How a 70-residue minibinder meets a helical face on an archaeal HTH protein

The residue that stands out on this target is a tyrosine on a helix, with a histidine and an isoleucine as close neighbors. The target is an HTH dtxR-type domain-containing protein from Thermococci. Around that aromatic patch are lysines on one side and glutamates on the other, so a binder has to handle greasy and charged surface at once. All the structures and binding effects here are computed, not measured, and would need experiments to confirm them.

Target sequence: MVSKREEEYLEVMYLLQKNKGVIRVKDIAKILKVKPPSVVDALKKLSKKGLVEYEKHDRITLTEEGRKIAEETYSKHILLTEFFTNVLGIPPEIAEEDACQFEHYVSEVTVKRIREFITYIQENCPYVLKQFLKKVQEEDKNQKTPAR

Starting design: MLTRREVFDRARELAGGNSPAAQFMYLNLIVILYASDDDDDDDDVEYTEEEVEALLERLKEEYDEFARSQ

Co-folded model of the target and the binder:
């Protein structure tokens, strides 16, 4: 069973491997804002679960199972951000922060249904979505303009 | 030269605003721009136009591959 914290580690490791070609304790620590000993402890636990290979070559890699979990977490991140911004009209910075929090708590069933709903609305009711987003933008301007 | 904020703004512009591509690029840029190679003072890092353009074009192509696989 994989915890929220473990999914955060796996997602970061996936992105590091993809973008930097190497997974280092210092980079994980910096991105997750934790101390290196905490990263080492997490890697040992993930290795025990068969999700990461850590102590064989002093190199950190994701196993096939670990990669699959990381990719699913990453895909949820993108989907939830799209839902918050392009369906609910949430400002991008807030939507990203919320997606980062929610991606670990949302079930696969819910994610699948959200994806289906987005597709359905875009294909069948685009004007309703467009009208809703326009309404929300106008409401946000009226409420935020005096404060800023 | 571009700051990190300007790189993110450029990515959003390239992706056409608040799009799935923009969010894909954002997630990857967090790692790319904030992971350290033992060198960076993260406070004032700047990037050349050429570095940013090459980076963002690569990310856009990666998104297109990602989207096709989903």
């Amino acid at each position: 069973m994989v915890s929220k914290r473990e999914e955060e580690y796996l997602e970061v490791m996936y992105l590091l491997q993809k973008n930097k070609g190497v997974i280092r304790v210092k980079d994980i620590a910096k991105i997750l804002k934790v101390k290196p000993p905490s990263v080492v402890d997490a890697l040992k636990k993930l290795s025990k679960k068969g999700l990461v290979e850590y102590e064989k070559h002093d190199r950190i890699t994701l196993t096939e199972e670990g990669r699959k979990i990381a990719e699913e977490t990453y895909s949820k991140h993108i989907l939830l951000t799209e839902f918050f911004t392009n369906v609910l009209g949430i400002p991008p910075e807030i939507a990203e922060e919320d997606a980062c929090q929610f991606e670990h708590y949302v079930s696969e069933v819910t994610v699948k249904r959200i994806r289906e709903f987005i597709t359905y609305i875009q294909e069948n009711c685009p004007y309703v979505l467009k009208q809703f987003l326009k309404k929300v933008q106008e409401e946000d301007k009226n409420q935020k303009t005096p404060a800023r | 030269m571009l700051t990190r904020r300007e790189v993110f703004d450029r990515a959003r512009e390239l992706a056409g605003g608040n799009s799935p591509a923009a969010q894909f690029m954002y997630l990857n840029l967090i790692v790319i721009l904030y992971a350290s190679d033992d060198d960076d003072d993260d406070d004032d890092v700047e990037y050349t136009e050429e570095e940013v353009e090459a980076l963002l074009e690569r990310l856009k192509e990666e998104y297109d591959e990602f989207a096709r696989s989903q």

The tyrosine is the target's Tyr74, and its neighbors are His77 and Ile78. In the starting model, the binder's second helix does most of the work: Phe24 and Leu27 lie against that patch, Val31 sits on the target's Leu15, Leu16 and Ile31, and Asn28 hydrogen-bonds to Lys18, Asn19 and Tyr74. Phe66, on the binder's third helix, also touches Tyr74 and Ile78. The starting design is the first "working design", and each variant below is compared with whichever working design is current.

In simulations of the complex with the target, the Arg12Gln/Glu62Lys variant is predicted to bind less favorably than the working design, so neither mutation is kept. Arg12, on the binder's first helix, has no steady partner on the target, and Gln12 isn't placed with confidence. Glu62, on the third helix, forms a salt bridge with the target's Lys18, while Lys62 has no reliable position. A likely reason is that Lys62 puts a positive charge where the target already has one, though the pair doesn't separate the two effects.

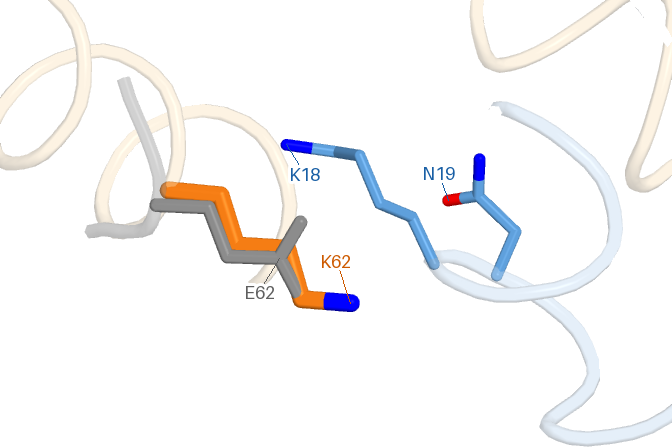
Close-up of Glu62Lys near the target's Lys18 and Asn19, with the old side chain in gray, the new one in orange and the target's residues in blue. The close-ups each come from a single predicted structure, whose polar contacts are dashed; the text follows the consensus of the predictions, so the two can differ.

Were the binder to take on Ser19Gly/Phe66Tyr, the predicted result would be an improvement in binding, and both mutations are carried forward. Residue 19, early in the second helix, has only slight contact either way, near the target's Asn86 before and near Thr81 and Thr85 after. Tyr66 stays against Ile78, gives up Phe66's contact with Tyr74 and hydrogen-bonds to the target's Ser75. Binder Gln23 also gains a hydrogen bond to His77, while Asn18 loses its backbone hydrogen bond to Asn86. The tyrosine hydroxyl, a polar group beside a serine, may help, but the mutations aren't tested apart.

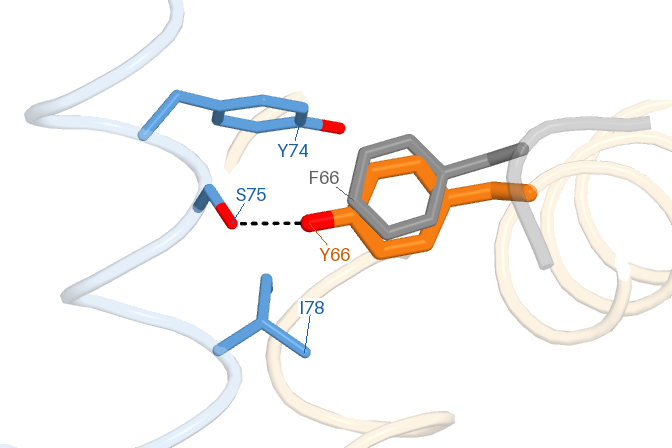
Close-up of Phe66Tyr with the target's Tyr74, Ser75 and Ile78.

With Leu27Glu, the association of this binder with the target is predicted to deteriorate badly, and the mutation is dropped. Leu27 is in the middle of the second helix, resting on the target's Tyr74 and His77. Glu27 has no position the model is sure of. The probable reason is that a charged side chain is a poor substitute for a greasy one against this patch.

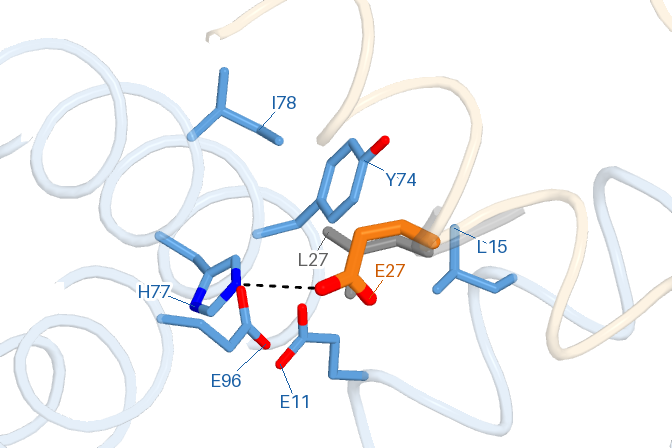
Close-up of Leu27Glu with the target's Glu11, Leu15, Tyr74, His77, Ile78 and Glu96.

In simulations of the complex, the Pro20Glu variant is predicted to bind less favorably than the working design, which keeps its proline. Pro20, near the start of the second helix, sits against the target's Glu82. Glu20 touches Ile78 instead, with its negative charge close to that of Glu82. Elsewhere the binder gains some contacts, including a salt bridge from Asp37 to the target's Lys20, and Gln23 loses its packing on His77. Repulsion between the two glutamates is a reasonable explanation.

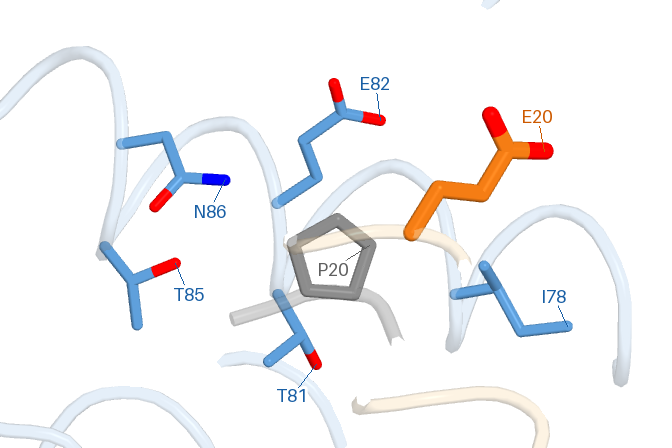
Close-up of Pro20Glu with the target's Ile78, Thr81, Glu82, Thr85 and Asn86.

Were the binder to take on Leu27Gln, the expected result would be a loss of binding, and leucine is retained. Gln27 still lies on the target's Tyr74 and His77, and it adds hydrogen bonds to Glu11 and His77. In the same model, binder Gln23 loses its hydrogen bond and packing at His77, and Ala35 no longer touches Lys20. The new hydrogen bonds evidently don't make up the difference in the prediction, perhaps because a polar side chain suits this greasy spot less well.

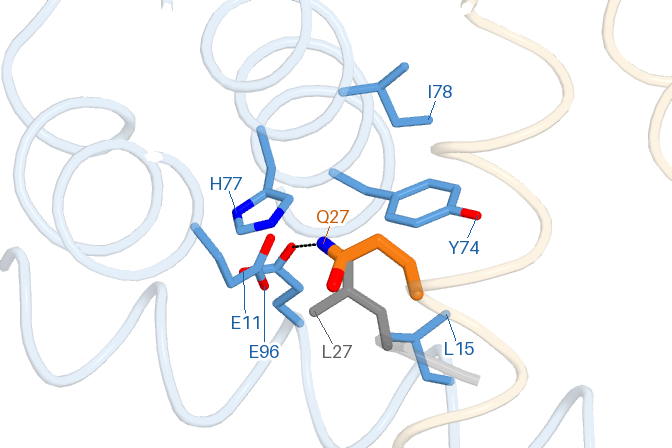
Close-up of Leu27Gln with the target's Glu11, Leu15, Tyr74, His77, Ile78 and Glu96.

With Tyr34Asp, the predicted association of this binder with the target deteriorates, and the mutation isn't kept. Tyr34, at the far end of the second helix, makes a backbone hydrogen bond to the target's Lys30. Asp34 has only marginal contact with Lys30 and Ile31. Asp39 picks up a salt bridge with Lys26, but Gln23 loses its contacts with His77 and Ile78. A negative charge near a lysine ought to be welcome, so charge doesn't explain this one; the lost contacts may.

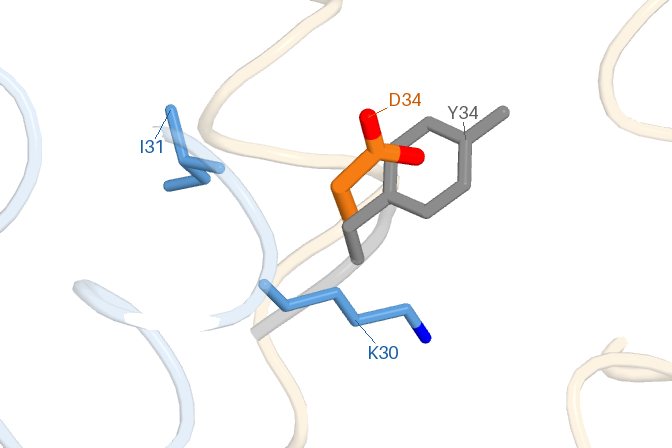
Close-up of Tyr34Asp with the target's Lys30 and Ile31.

In simulations of the complex with the target, the Ile32Leu variant is predicted to bind about as favorably as the working design, which stays unchanged. Ile32 is on the second helix, against the target's Asn19, with a backbone hydrogen bond to Lys20. Leu32 keeps the contact with Asn19 but not the hydrogen bond. The two side chains are alike in size and greasiness, which probably accounts for the similar result.

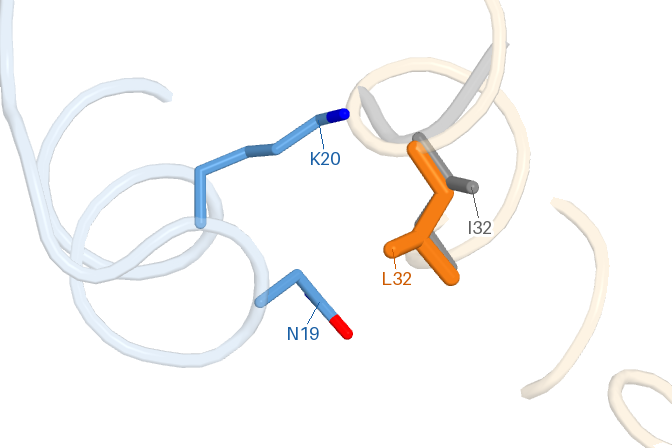
Close-up of Ile32Leu with the target's Asn19 and Lys20.

Were the binder to take on Phe24Val/Glu62Tyr, the modelled result would be a loss of binding, and both mutations are left out. Phe24 lies on the target's Tyr74, whereas the smaller Val24 reaches Ile78 instead. Tyr62 gives up Glu62's salt bridge with Lys18, but hydrogen-bonds to that lysine's backbone and packs on Lys18 and Asn19. Asn28 loses its hydrogen bond to Lys18, and Tyr66 loses the one to Ser75. Losing an aromatic ring at 24 and a negative charge at 62 could each contribute; the pair can't say how much.

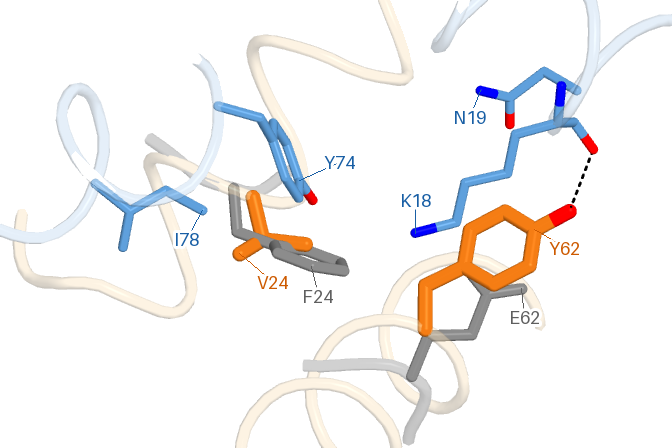
Close-up of Glu62Tyr and Phe24Val with the target's Lys18, Asn19, Tyr74 and Ile78.

With Pro20Ala, the association of this binder with the target is predicted to improve, and Ala20 joins the working design. Ala20 touches the target's Glu82 just as Pro20 does, so the contacts at this position don't explain the gain. Further away, binder Arg4 now hydrogen-bonds to the backbone of the target's Lys30 and Ile31, though it also comes close to the like-charged Lys33, and Asn18 loses its contact with Pro92. What can be said is that alanine is small and uncharged, so it avoids the clash of charges that Glu20 brings.

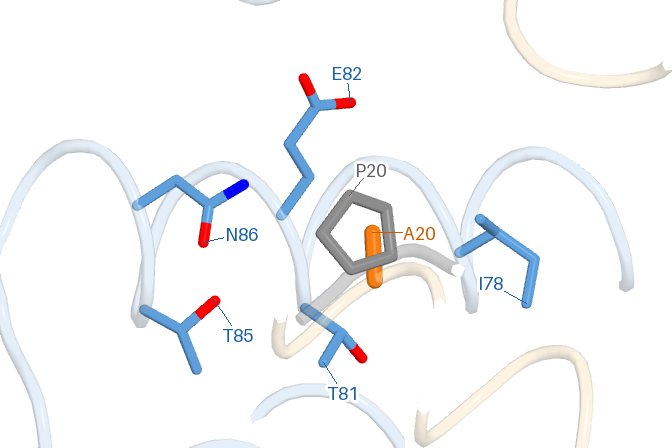
Close-up of Pro20Ala with the target's Ile78, Thr81, Glu82, Thr85 and Asn86.

In simulations of the complex, the Phe8Trp/Val31Phe variant is predicted to bind far less favorably than the working design, and neither mutation is kept. Phe8, on the first helix, touches the target's Pro92 and Glu96; Trp8 keeps only Pro92. Val31 sits on Leu15, Leu16 and Ile31, and Phe31 touches those plus Val12 and Asn19. Arg4 loses its hydrogen bonds to the target. Phe31 makes broader contact yet the prediction is much worse, so one or both larger side chains may simply be too bulky.

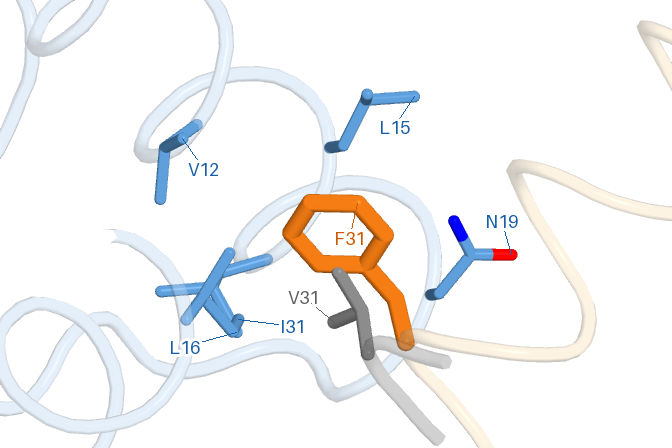
Close-up of Val31Phe with the target's Val12, Leu15, Leu16, Asn19 and Ile31.

Were the binder to take on Leu27Gln now that Ala20 is in place, the predicted result would be a loss of binding, and Leu27 stays. Gln27 makes the same hydrogen bonds to the target's Glu11 and His77 and still lies on Tyr74 and His77. This time Gln23 keeps its contacts, and binder Arg5 even gains a salt bridge with Glu93. That makes the polarity of glutamine itself a more likely cause than disturbance of its neighbors.

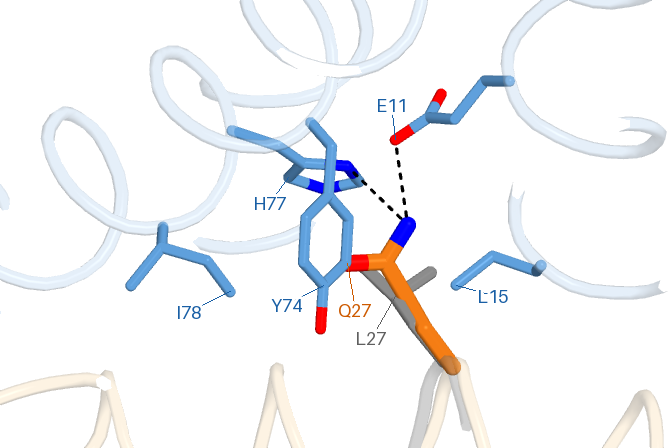
Close-up of Leu27Gln in the Ala20 background, with the target's Glu11, Leu15, Tyr74, His77 and Ile78.

With Gln23Ser/Asp37Val, the predicted association of this binder with the target holds at about the same level, and the working design isn't changed. Gln23, on the second helix, hydrogen-bonds to the target's His77 and packs on His77, Ile78 and Thr81. The shorter Ser23 keeps Thr81 and hydrogen-bonds to Glu96. Residue 37, in the loop after that helix, is only marginally near Arg24 in both versions. Arg12 gains a salt bridge with Glu93 while Tyr66 loses its hydrogen bond to Ser75, so gains and losses may roughly cancel.

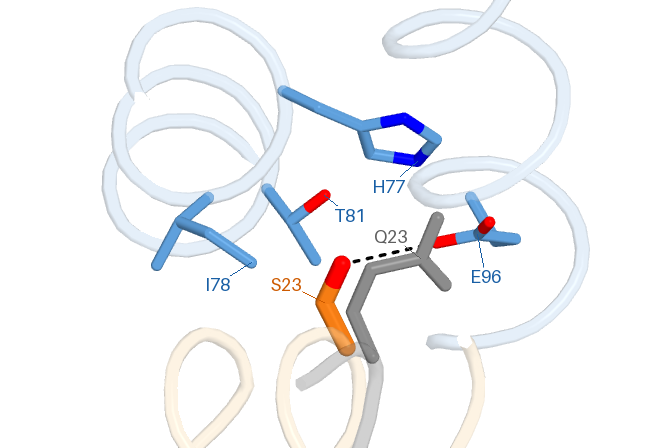
Close-up of Gln23Ser with the target's His77, Ile78, Thr81 and Glu96.

In simulations of the complex with the target, the Phe24Tyr/Gln70Glu variant is predicted to bind less favorably than the working design, and both mutations are dropped. Tyr24 lies on the target's Tyr74 as Phe24 does, with no new partner for its hydroxyl. Gln70, at the binder's C-terminal end, hydrogen-bonds to Ser75, and Glu70 hardly reaches it. The lost hydrogen bond may be part of the reason, but the pair leaves the blame unassigned.

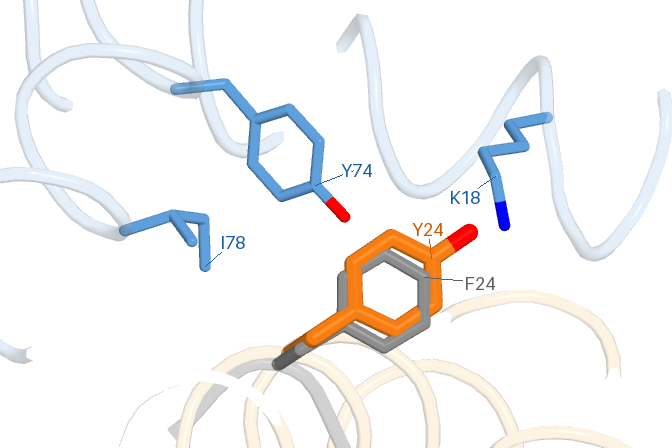
Close-up of Phe24Tyr with the target's Lys18, Tyr74 and Ile78.

Were the binder to take on Tyr26Arg, the computed result would be an improvement in binding, and Arg26 is carried forward. Tyr26, on the second helix, has only a glancing contact with the target's Glu96, while Arg26 packs against it. Arg12 gains a salt bridge with the same glutamate, and Gln23 packs on it and hydrogen-bonds to Thr81. Arg4 loses its hydrogen bonds to the target. Placing a positive charge beside a negative one is the likely benefit.

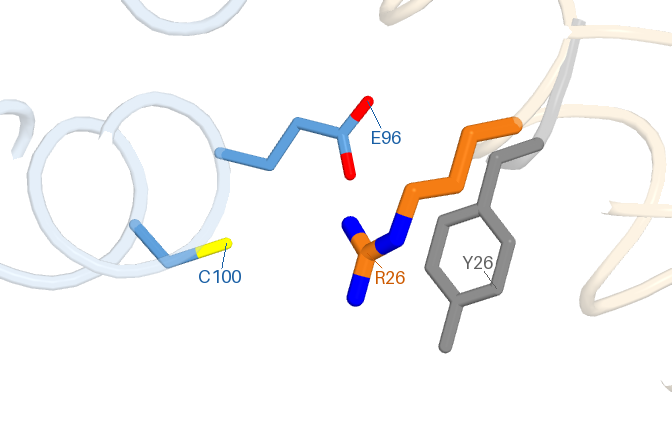
Close-up of Tyr26Arg with the target's Glu96 and Cys100.

With Leu27Gln in the Arg26 background, the association of this binder with the target is again predicted to deteriorate, and Leu27 remains. Gln27 has the same hydrogen bonds to the target's Glu11 and His77, and the same packing on Tyr74 and His77, with no notable change elsewhere. The likely reason is still that greasy contact counts for more here than added polar contact.

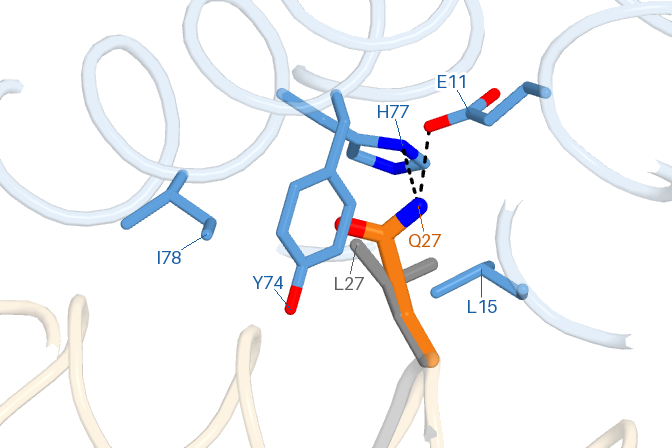
Close-up of Leu27Gln in the Arg26 background, with the target's Glu11, Leu15, Tyr74, His77 and Ile78.

In simulations of the complex, the Asp41Glu variant is predicted to bind about as favorably as the working design, so Asp41 is left alone. Asp41, in the binder's acidic loop, forms a salt bridge with the target's Lys30. Glu41 has no lasting contact, and Asp37 loses its backbone hydrogen bond to Lys26. The negative charge is the same in both, which may be why so little changes.

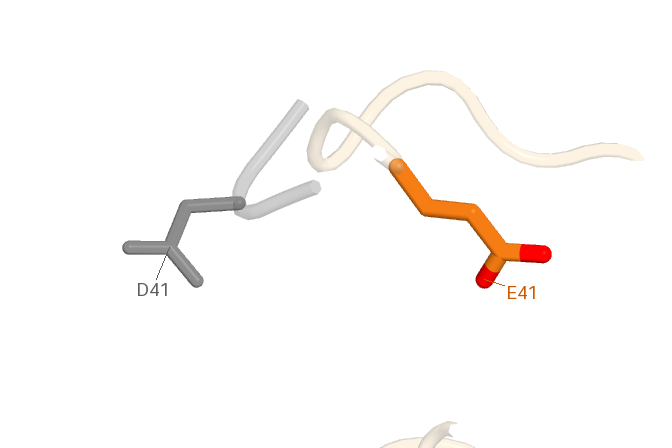
Close-up of Asp41Glu, with the old binder laid onto the new pose and no target residue close enough to be drawn.

Were the binder to take on Asp37Gln, the predicted result would be no real change in binding, and Asp37 stays. Asp37 has a salt bridge with the target's Arg24 and a backbone hydrogen bond to Lys26. Gln37 comes only marginally near Lys26, and Ser36 loses its backbone hydrogen bond to that lysine. These loop contacts seem to add little in the prediction.

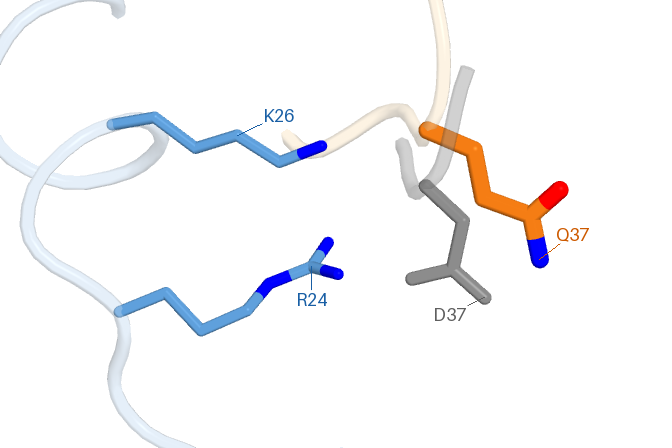
Close-up of Asp37Gln with the target's Arg24 and Lys26.

With Arg26Trp, the association of this binder with the target is predicted to deteriorate, and Arg26 is retained. Trp26 finds no steady contact, whereas Arg26 packs on the target's Glu96. Gln23 also loses its contact with Glu96, and Asp37 its backbone hydrogen bond to Lys26. Tryptophan has no positive charge to offer the glutamate, which fits the result.

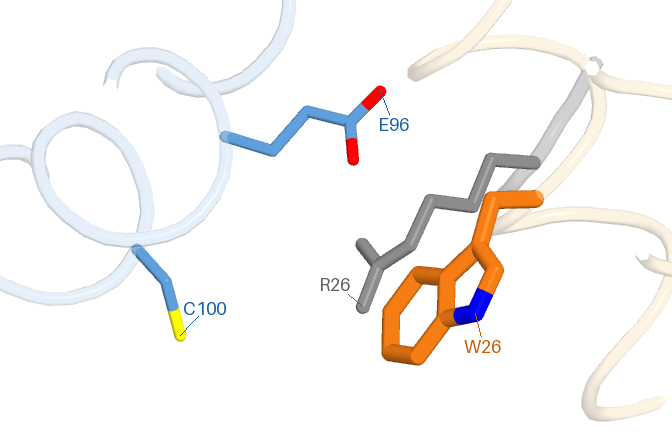
Close-up of Arg26Trp with the target's Glu96 and Cys100.

The best design overall is therefore the starting sequence with Ser19Gly/Pro20Ala/Tyr26Arg/Phe66Tyr, and it is predicted to bind far better than the start.

Best design: MLTRREVFDRARELAGGNGAAAQFMRLNLIVILYASDDDDDDDDVEYTEEEVEALLERLKEEYDEYARSQ

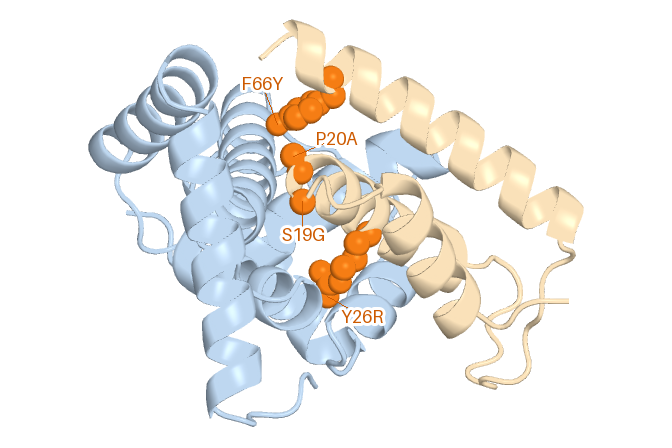
The whole final complex, with the target in pale blue, the binder in pale orange and the side chains that differ from the start as orange spheres.

So what does this target want from a binder? The predictions favor a greasy core on the second helix. Position 27 is the clearest case: leucine against Tyr74 and His77 is predicted to beat glutamine in every background tried, and glutamate looks much worse. At 24, phenylalanine looks the safest choice, and at 31 a compact valine does, though the alternatives there were only tested alongside other mutations. Position 32 seems to accept either isoleucine or leucine.

Around that core, charge should complement the target. Arginine at 26 is predicted to suit Glu96 better than tyrosine or tryptophan. Glutamate at 62 faces Lys18, and both variants that replace it are predicted to be worse, again with a second mutation present. Position 20, next to Glu82, favors small, uncharged alanine over proline in the predictions, and glutamate is best avoided. Tyrosine at 66, with its hydrogen bond to Ser75, came in with Gly19, so their shares are unknown. Asn28 hydrogen-bonds to Lys18, Asn19 and Tyr74, but it was never varied, so its importance is only presumed.

The acidic loop looks more forgiving: changes at 37 and 41 made little predicted difference, even when salt bridges were lost. The predictions favor settling the greasy patch and the charges at 20 and 26 first, and not trading leucine at 27 for extra hydrogen bonds.